# Shaping a minibinder against a ribonuclease P protein

The target is the ribonuclease P protein component from a Bdellovibrionales bacterium: MVSDSQKRLKSLRSRSDFLEISRTGSQIKPCGWLILAHRQNTLREIRCGWTIPRYVGGAVVRNRLRRWCREYFRTHSSLRRKSLDINIIFRRREKGFYKNVEREELYSCLDRAVGKLARKTK

The starting design is a 68-residue minibinder: NIANKPASDPGWMEDLDDAIEKAFEEGKAAGGFTAREIAEELLKNHSEEVIDMVAAYIRNLYGDDLNQ

Predicted structure:
Amino acid sequence: MVSDSQKRLKSLRSRSDFLEISRTGSQIKPCGWLILAHRQNTLREIRCGWTIPRYVGGAVVRNRLRRWCREYFRTHSSLRRKSLDINIIFRRREKGFYKNVEREELYSCLDRAVGKLARKTK
Amino acid sequence: NIANKPASDPGWMEDLDDAIEKAFEEGKAAGGFTAREIAEELLKNHSEEVIDMVAAYIRNLYGDDLNQ
């Protein structure tokens, strides 16, 4: 049996979930290329989504970033029981920027965002 | 055309993202478009609520690169 920290991560489901977080949610900008958008939900569980438009790169780059985000939040126990919807947004940058992003860079940025998020939520 | 595509269509978000990038690039030659201008042009057959949501979405993606 996998530990609770390794159980399946719930996903944002609908287009309106992704778009409404952008309009009505709060934002944390832990670095110049990533936004953590969040809003309270009523589900007593975290739901995560990733916004990784085609300007980020080709399918290999985009799928790699998606996998790294999913793994990060799947194993991050401090948020597992929060009633939060989260969308990780990759901002537009110059061509080739995201091809060179390392997993450790992404995780450092996510650590800053999650740290700020944890201080804002109970 | 994204303006006439129902939001329930599979791939709508990817089509939306592509349309936004195209409008953003076209706007550079015209001195830049705001997020609202892009959303209004792409979604003129949609409600103000949808246009507002998409404008906010565009600001998140393009913020520093927009004329707004």

The site is rich in arginine. Target helices contribute R15, L19, S22, R23, R54 and Y55, strands contribute Q27, I35, T51 and I89, and loops add P53, R91 and R92. The binder meets this surface mainly with its first and third helices.

Every structure and outcome here is a prediction, with no experimental affinity data behind it. Each design is built on, and compared with, the best one so far, called the template.

1. The first design combines A7L and N60L. A7 makes a backbone hydrogen bond to target R15, while N60 hydrogen-bonds to target S22 and Q27 and rests against I35 and I89. As for this pair, the binder ends up with better predicted binding, and it becomes the template. L7 only grazes the target, but L60 fits against all of asparagine's side-chain partners and keeps a backbone bond to target R91. Leucine plausibly suits the isoleucines, though neither substitution is tested alone.

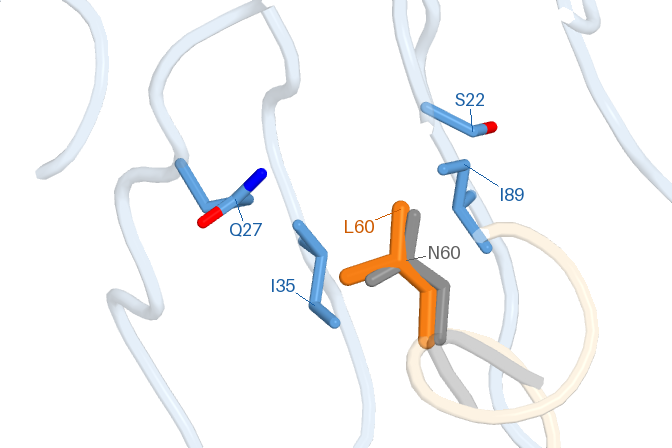
N60L beside target S22, Q27, I35 and I89, with the old side chain gray, the new one orange and target residues blue. Only one of the repeated predictions is pictured each time, with dashes for its possible hydrogen bonds; only those that persist from model to model count as bonds in the text.

2. Next come M53E, L60Q and L61F. M53 lies against target L19, E20 and R23, L60 against I35 and I89, and L61 against P53, Y55 and I89. When introduced together, they are predicted to impair binding severely. No reliable bound arrangement emerges, so there are no contacts to interpret. Placing polar groups on hydrophobic surfaces is one possible cause.

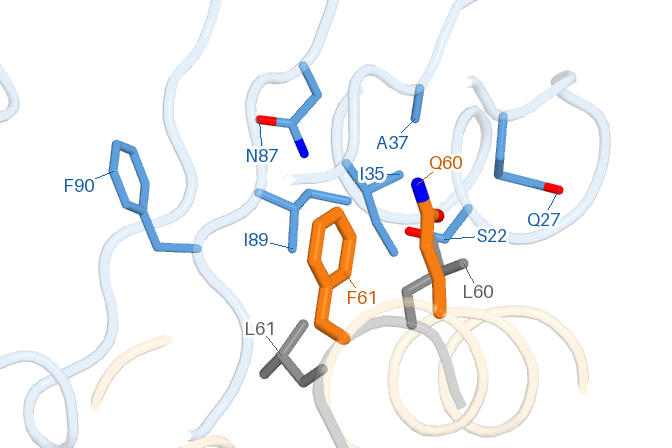
L61F and L60Q, laid onto the template's pose, near target I35, I89 and F90.

3. Y57R replaces a tyrosine that touches target L19 and T51. It is expected to impair binding. Arginine keeps L19 but loses T51, and the binder's L61 slips off target I89. In this template, the ring may support the surrounding packing better.

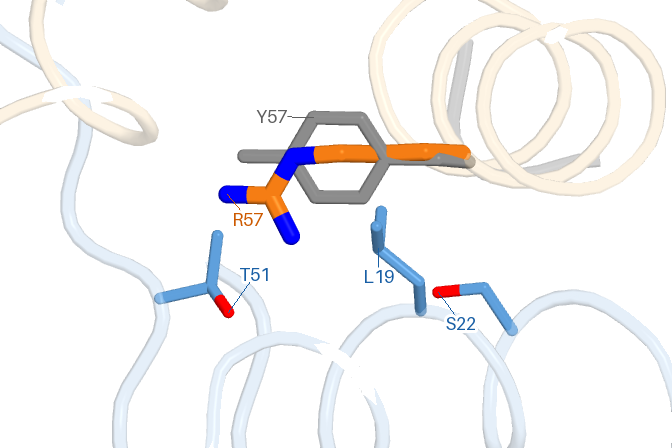
Y57R with target L19, S22 and T51.

4. L7E and Y62T change a leucine that skims target R15 and L19 and a tyrosine that lies against target Y55 and R92. Following these substitutions, the binder is modelled to bind far more weakly. E7 makes a backbone bond to R15, but T62 only brushes R91, and the binder loses contacts with target P53 and R23. Threonine may be too short to replace the ring, although L7E could share the blame.

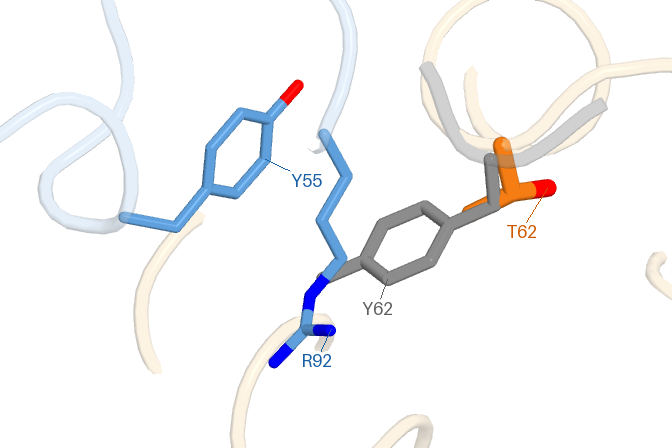
Y62T with target Y55 and R92.

5. A56S adds a hydroxyl to an alanine facing target S22 and R23. Carrying it, the binder is predicted to be about as strong as the template. Serine keeps the same neighbors, suggesting room for a small polar group. The template stays.

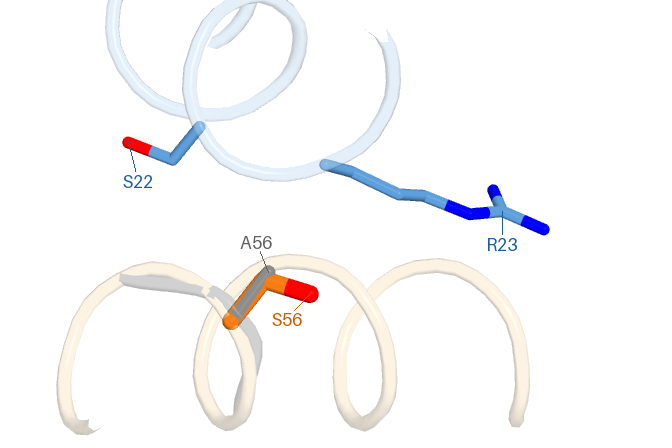
A56S with target S22 and R23.

6. Y57N returns to the tyrosine beside target L19 and T51. Here the binder ends up with worse predicted binding. Asparagine still touches L19 and hydrogen-bonds to target S22, but does not reach T51. The new bond apparently fails to make up for the ring.

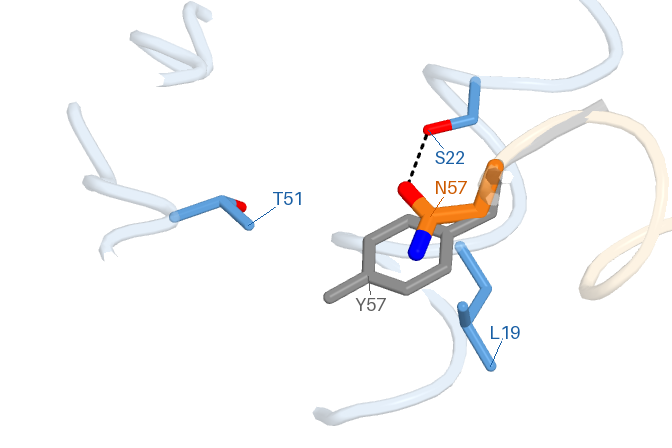
Y57N with target L19, S22 and T51.

7. F24W enlarges a ring that leans on target R92. When introduced, it has little effect on computed binding and is not kept. Tryptophan leans on the same arginine, so the extra surface seems to add little.

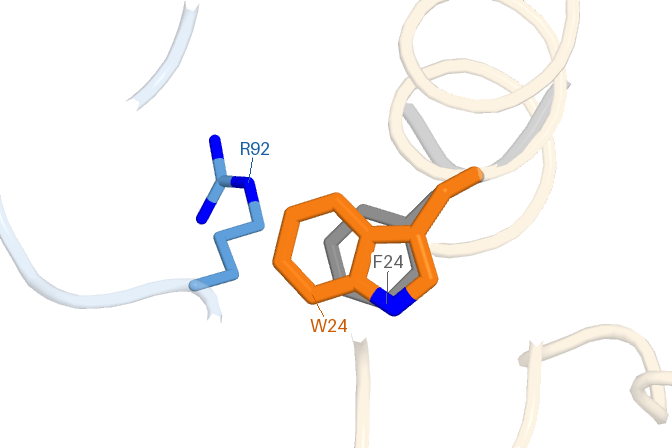
F24W with target R92.

8. F24H and A56L alter the ring beside target R92 and the alanine beside target S22 and R23. Together they are expected to make little difference, and the template stays. Histidine barely reaches R92, leucine keeps alanine's partners, and some contacts elsewhere lapse. Both positions look tolerant, unless the effects cancel.

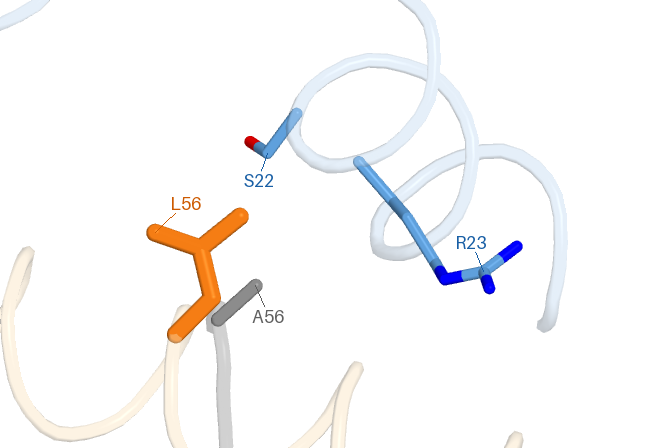
A56L with target S22 and R23.

9. D64T removes a charge from a loop residue that now only grazes target R91. Following it, predicted binding is about as strong as before. Threonine is just as marginal, so the charge probably matters little. It is not kept.

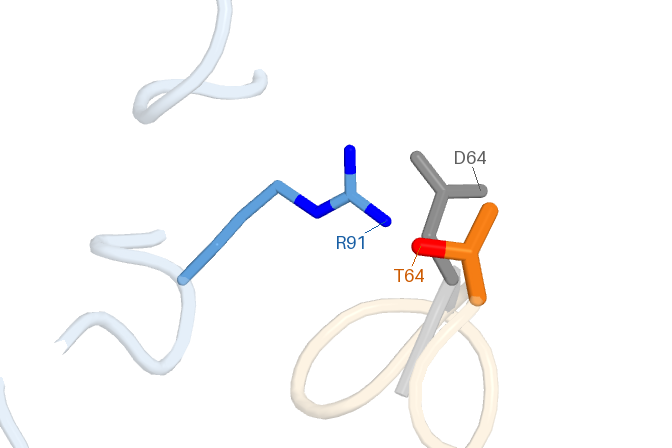
D64T with target R91.

10. This design combines E21D, E49K and D65T. E21 and D65 form salt bridges with target R92, and E49 forms one with target R23 while sitting near E20. Carrying all three, the binder is predicted to be far weaker than the template. D21 keeps its bridge, T65 has no lasting contact, and K49 puts a positive charge beside R23. Trading attraction for repulsion is a likely contributor.

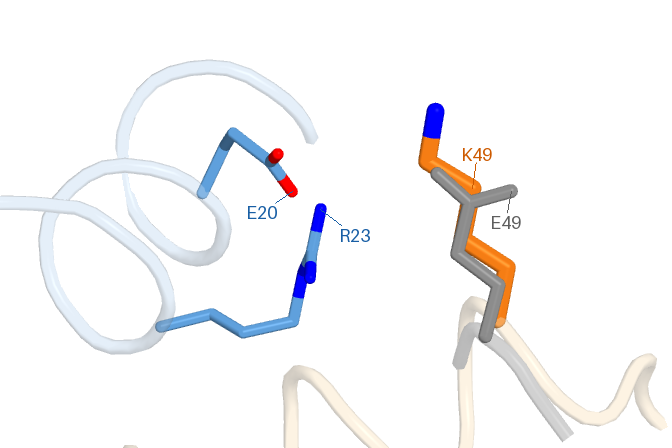
E49K with target E20 and R23.

11. M13E replaces a methionine lying across target R15 and L19. The binder ends up with worse computed binding. Glutamate stays against R15 but loses L19. Even beside an arginine, hydrophobic contact seems more valuable here than negative charge.

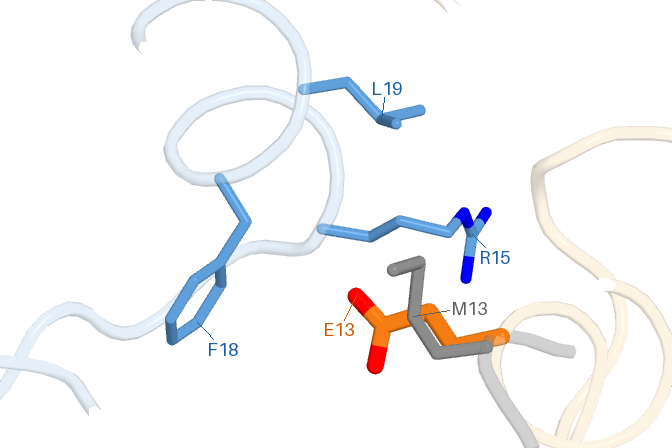
M13E with target R15, F18 and L19.

12. M53I changes the methionine that spans target L19, E20 and R23. When introduced, it is predicted to impair binding. Isoleucine loses E20, the binder's W12 and V54 leave L19, and its E49 no longer bridges to R23. A shorter, branched side chain may disturb the fit despite being hydrophobic.

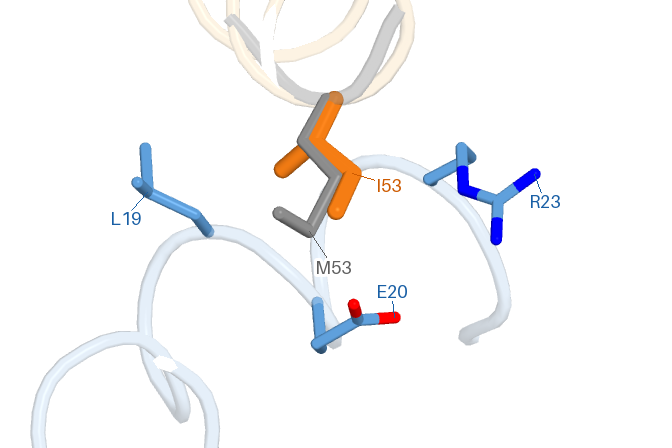
M53I with target L19, E20 and R23, the old binder laid onto the new pose.

13. D65Q replaces a loop aspartate that forms a salt bridge with target R92. It is expected to improve binding, and this design becomes the template. Glutamine rests against R92 and hydrogen-bonds to both its side chain and its backbone. That closer fit appears to outweigh the lost charge.

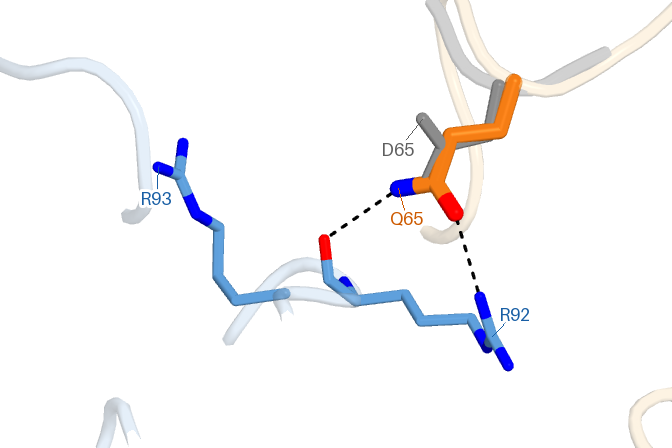
D65Q with target R92 and R93.

14. W12F and Q65E change a tryptophan resting on target L19 and the glutamine bonded to target R92. Following them, the binder is modelled to bind more weakly. F12 hardly reaches L19, and E65 swaps glutamine's contacts for a salt bridge. Glutamate cannot donate a hydrogen bond to a backbone carbonyl, which may matter, but either substitution could be responsible.

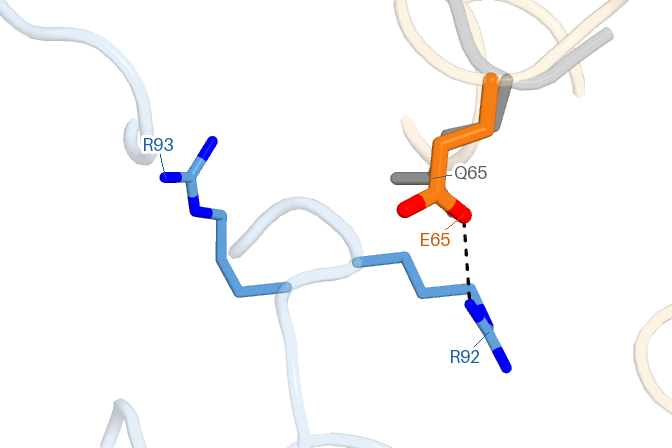
Q65E with target R92 and R93.

15. Next are W12F, A56S and Y57R. In this template, W12 touches target L19, A56 touches R23, and Y57 touches L19, S22 and T51. Carrying the three, the binder is predicted to be far weaker. S56 meets S22 and R23, and R57 keeps L19 and hydrogen-bonds to T51. However, F12 leaves L19, and the binder's L61 loses target P53. Thinner hydrophobic packing may explain the drop.

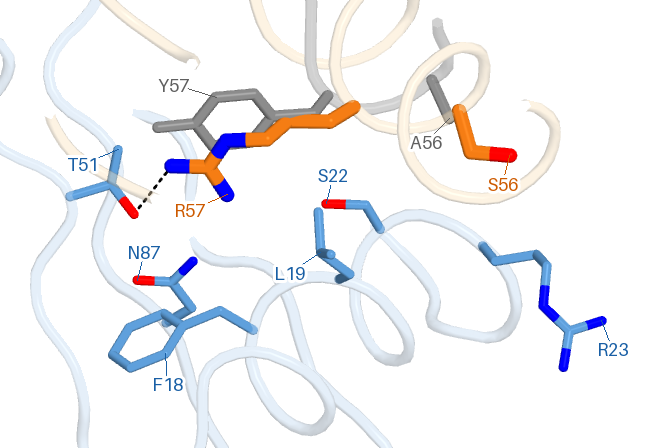
Y57R and A56S with target L19, S22, R23 and T51.

16. E25D, Y62I and Q65E all change residues that contact target R92, with Y62 also touching target Y55. The binder ends up with worse predicted binding. D25 and E65 form salt bridges with R92, but glutamine's hydrogen bonds disappear and I62 misses Y55. Charge pairing seems not to replace those closer contacts.

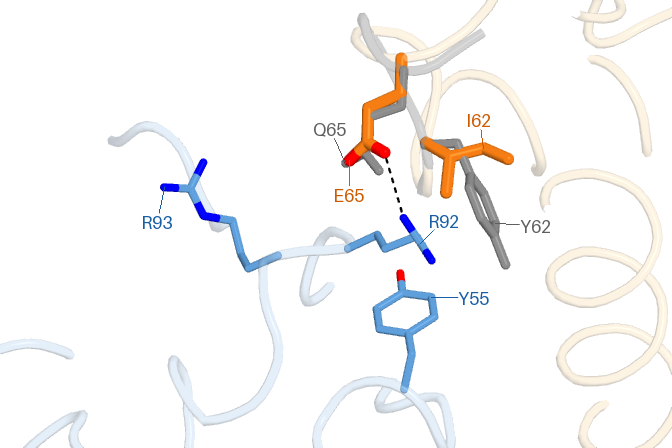
Y62I and Q65E with target Y55, R92 and R93.

17. M13S and D17M replace the methionine against target R15 and L19 and an aspartate against target P53. When introduced together, they are predicted to impair binding severely. The model finds no dependable placement for the binder. Losing methionine would fit the M13E result, but D17M is never tested separately.

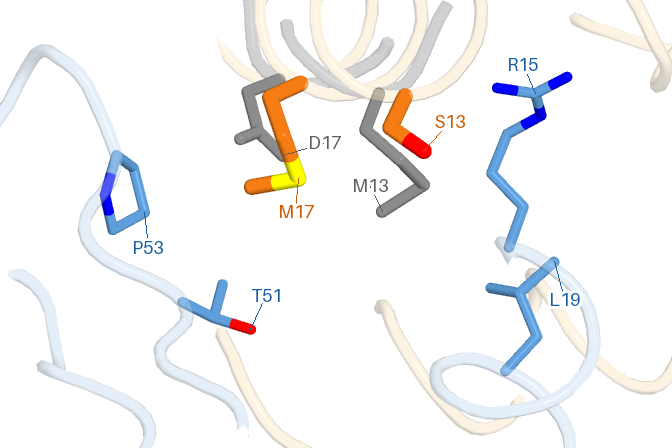
M13S and D17M with target R15, L19, T51 and P53.

18. This design combines G11N, A56S and Y57R. G11 skims target R15, A56 touches R23, and Y57 touches L19, S22 and T51. The combination is expected to improve binding and becomes the template. N11 has no persistent target contact, S56 meets S22 and R23, and R57 touches its surroundings only lightly. Meanwhile, the binder's L7 and W12 settle against target R15. Compared with design 15, this one keeps W12 and adds N11, so either may account for the reversal. The contacts do not fully explain it.

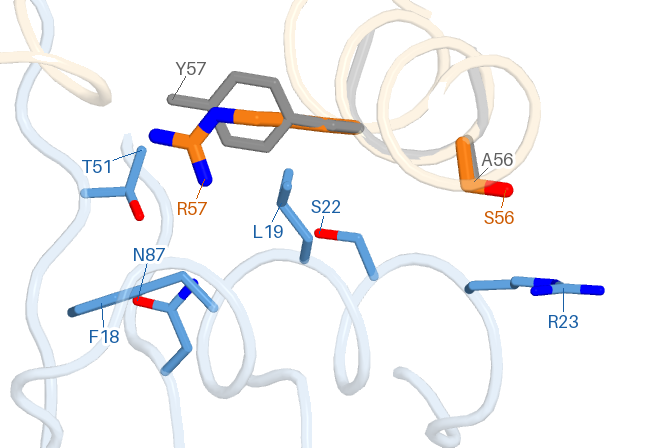
Y57R and A56S with target F18, L19, S22, R23, T51 and N87.

19. V50M lengthens a valine that has no lasting contact with the target. Following it, the binder is predicted to bind more strongly, and the substitution is kept. Methionine just reaches target R15 and L19, and the binder's D52 gains a salt bridge with target R23. The benefit may come partly from a shift in the helix's fit.

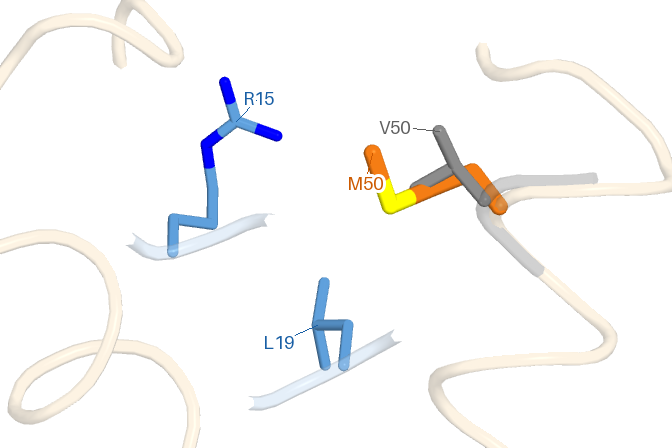
V50M with target R15 and L19.

Design 19 is the best overall, with a confidently modelled interface and far better predicted binding than the start. It carries A7L, G11N, V50M, A56S, Y57R, N60L and D65Q.

Its sequence is: NIANKPLSDPNWMEDLDDAIEKAFEEGKAAGGFTAREIAEELLKNHSEEMIDMVASRIRLLYGDQLNQ

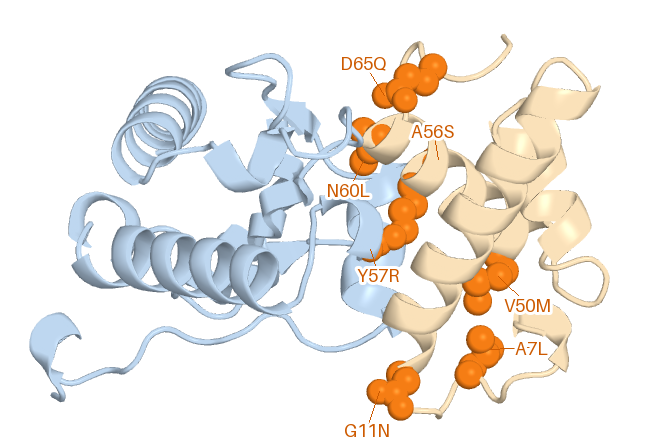
The final complex, with the target pale blue, the binder pale orange and side chains that differ from the start as orange spheres.

For this target, the predictions favor hydrophobic cover around L19 and R15, supplied by the binder's W12, M13 and M53, with M50 at the edge. They also favor designs with L60 against target I35 and I89, and with L61 and Y62 against target Y55. Acidic binder residues complement the arginines: E14 and D18 meet R54, E21 and E25 meet R92, and E49 and D52 meet R23. At binder position 65, however, neutral glutamine is preferred, apparently because it also bonds to the backbone of target R92.

Binder positions 24, 56 and 64 tolerate the changes tried, while position 57 depends on context, with arginine succeeding only alongside G11N and A56S. The predictions argue against a polar residue at 13 or isoleucine at 53. On the weaker evidence of combined substitutions, they also discourage smaller side chains at 12 and 62, and a positive charge at 49 facing target R23.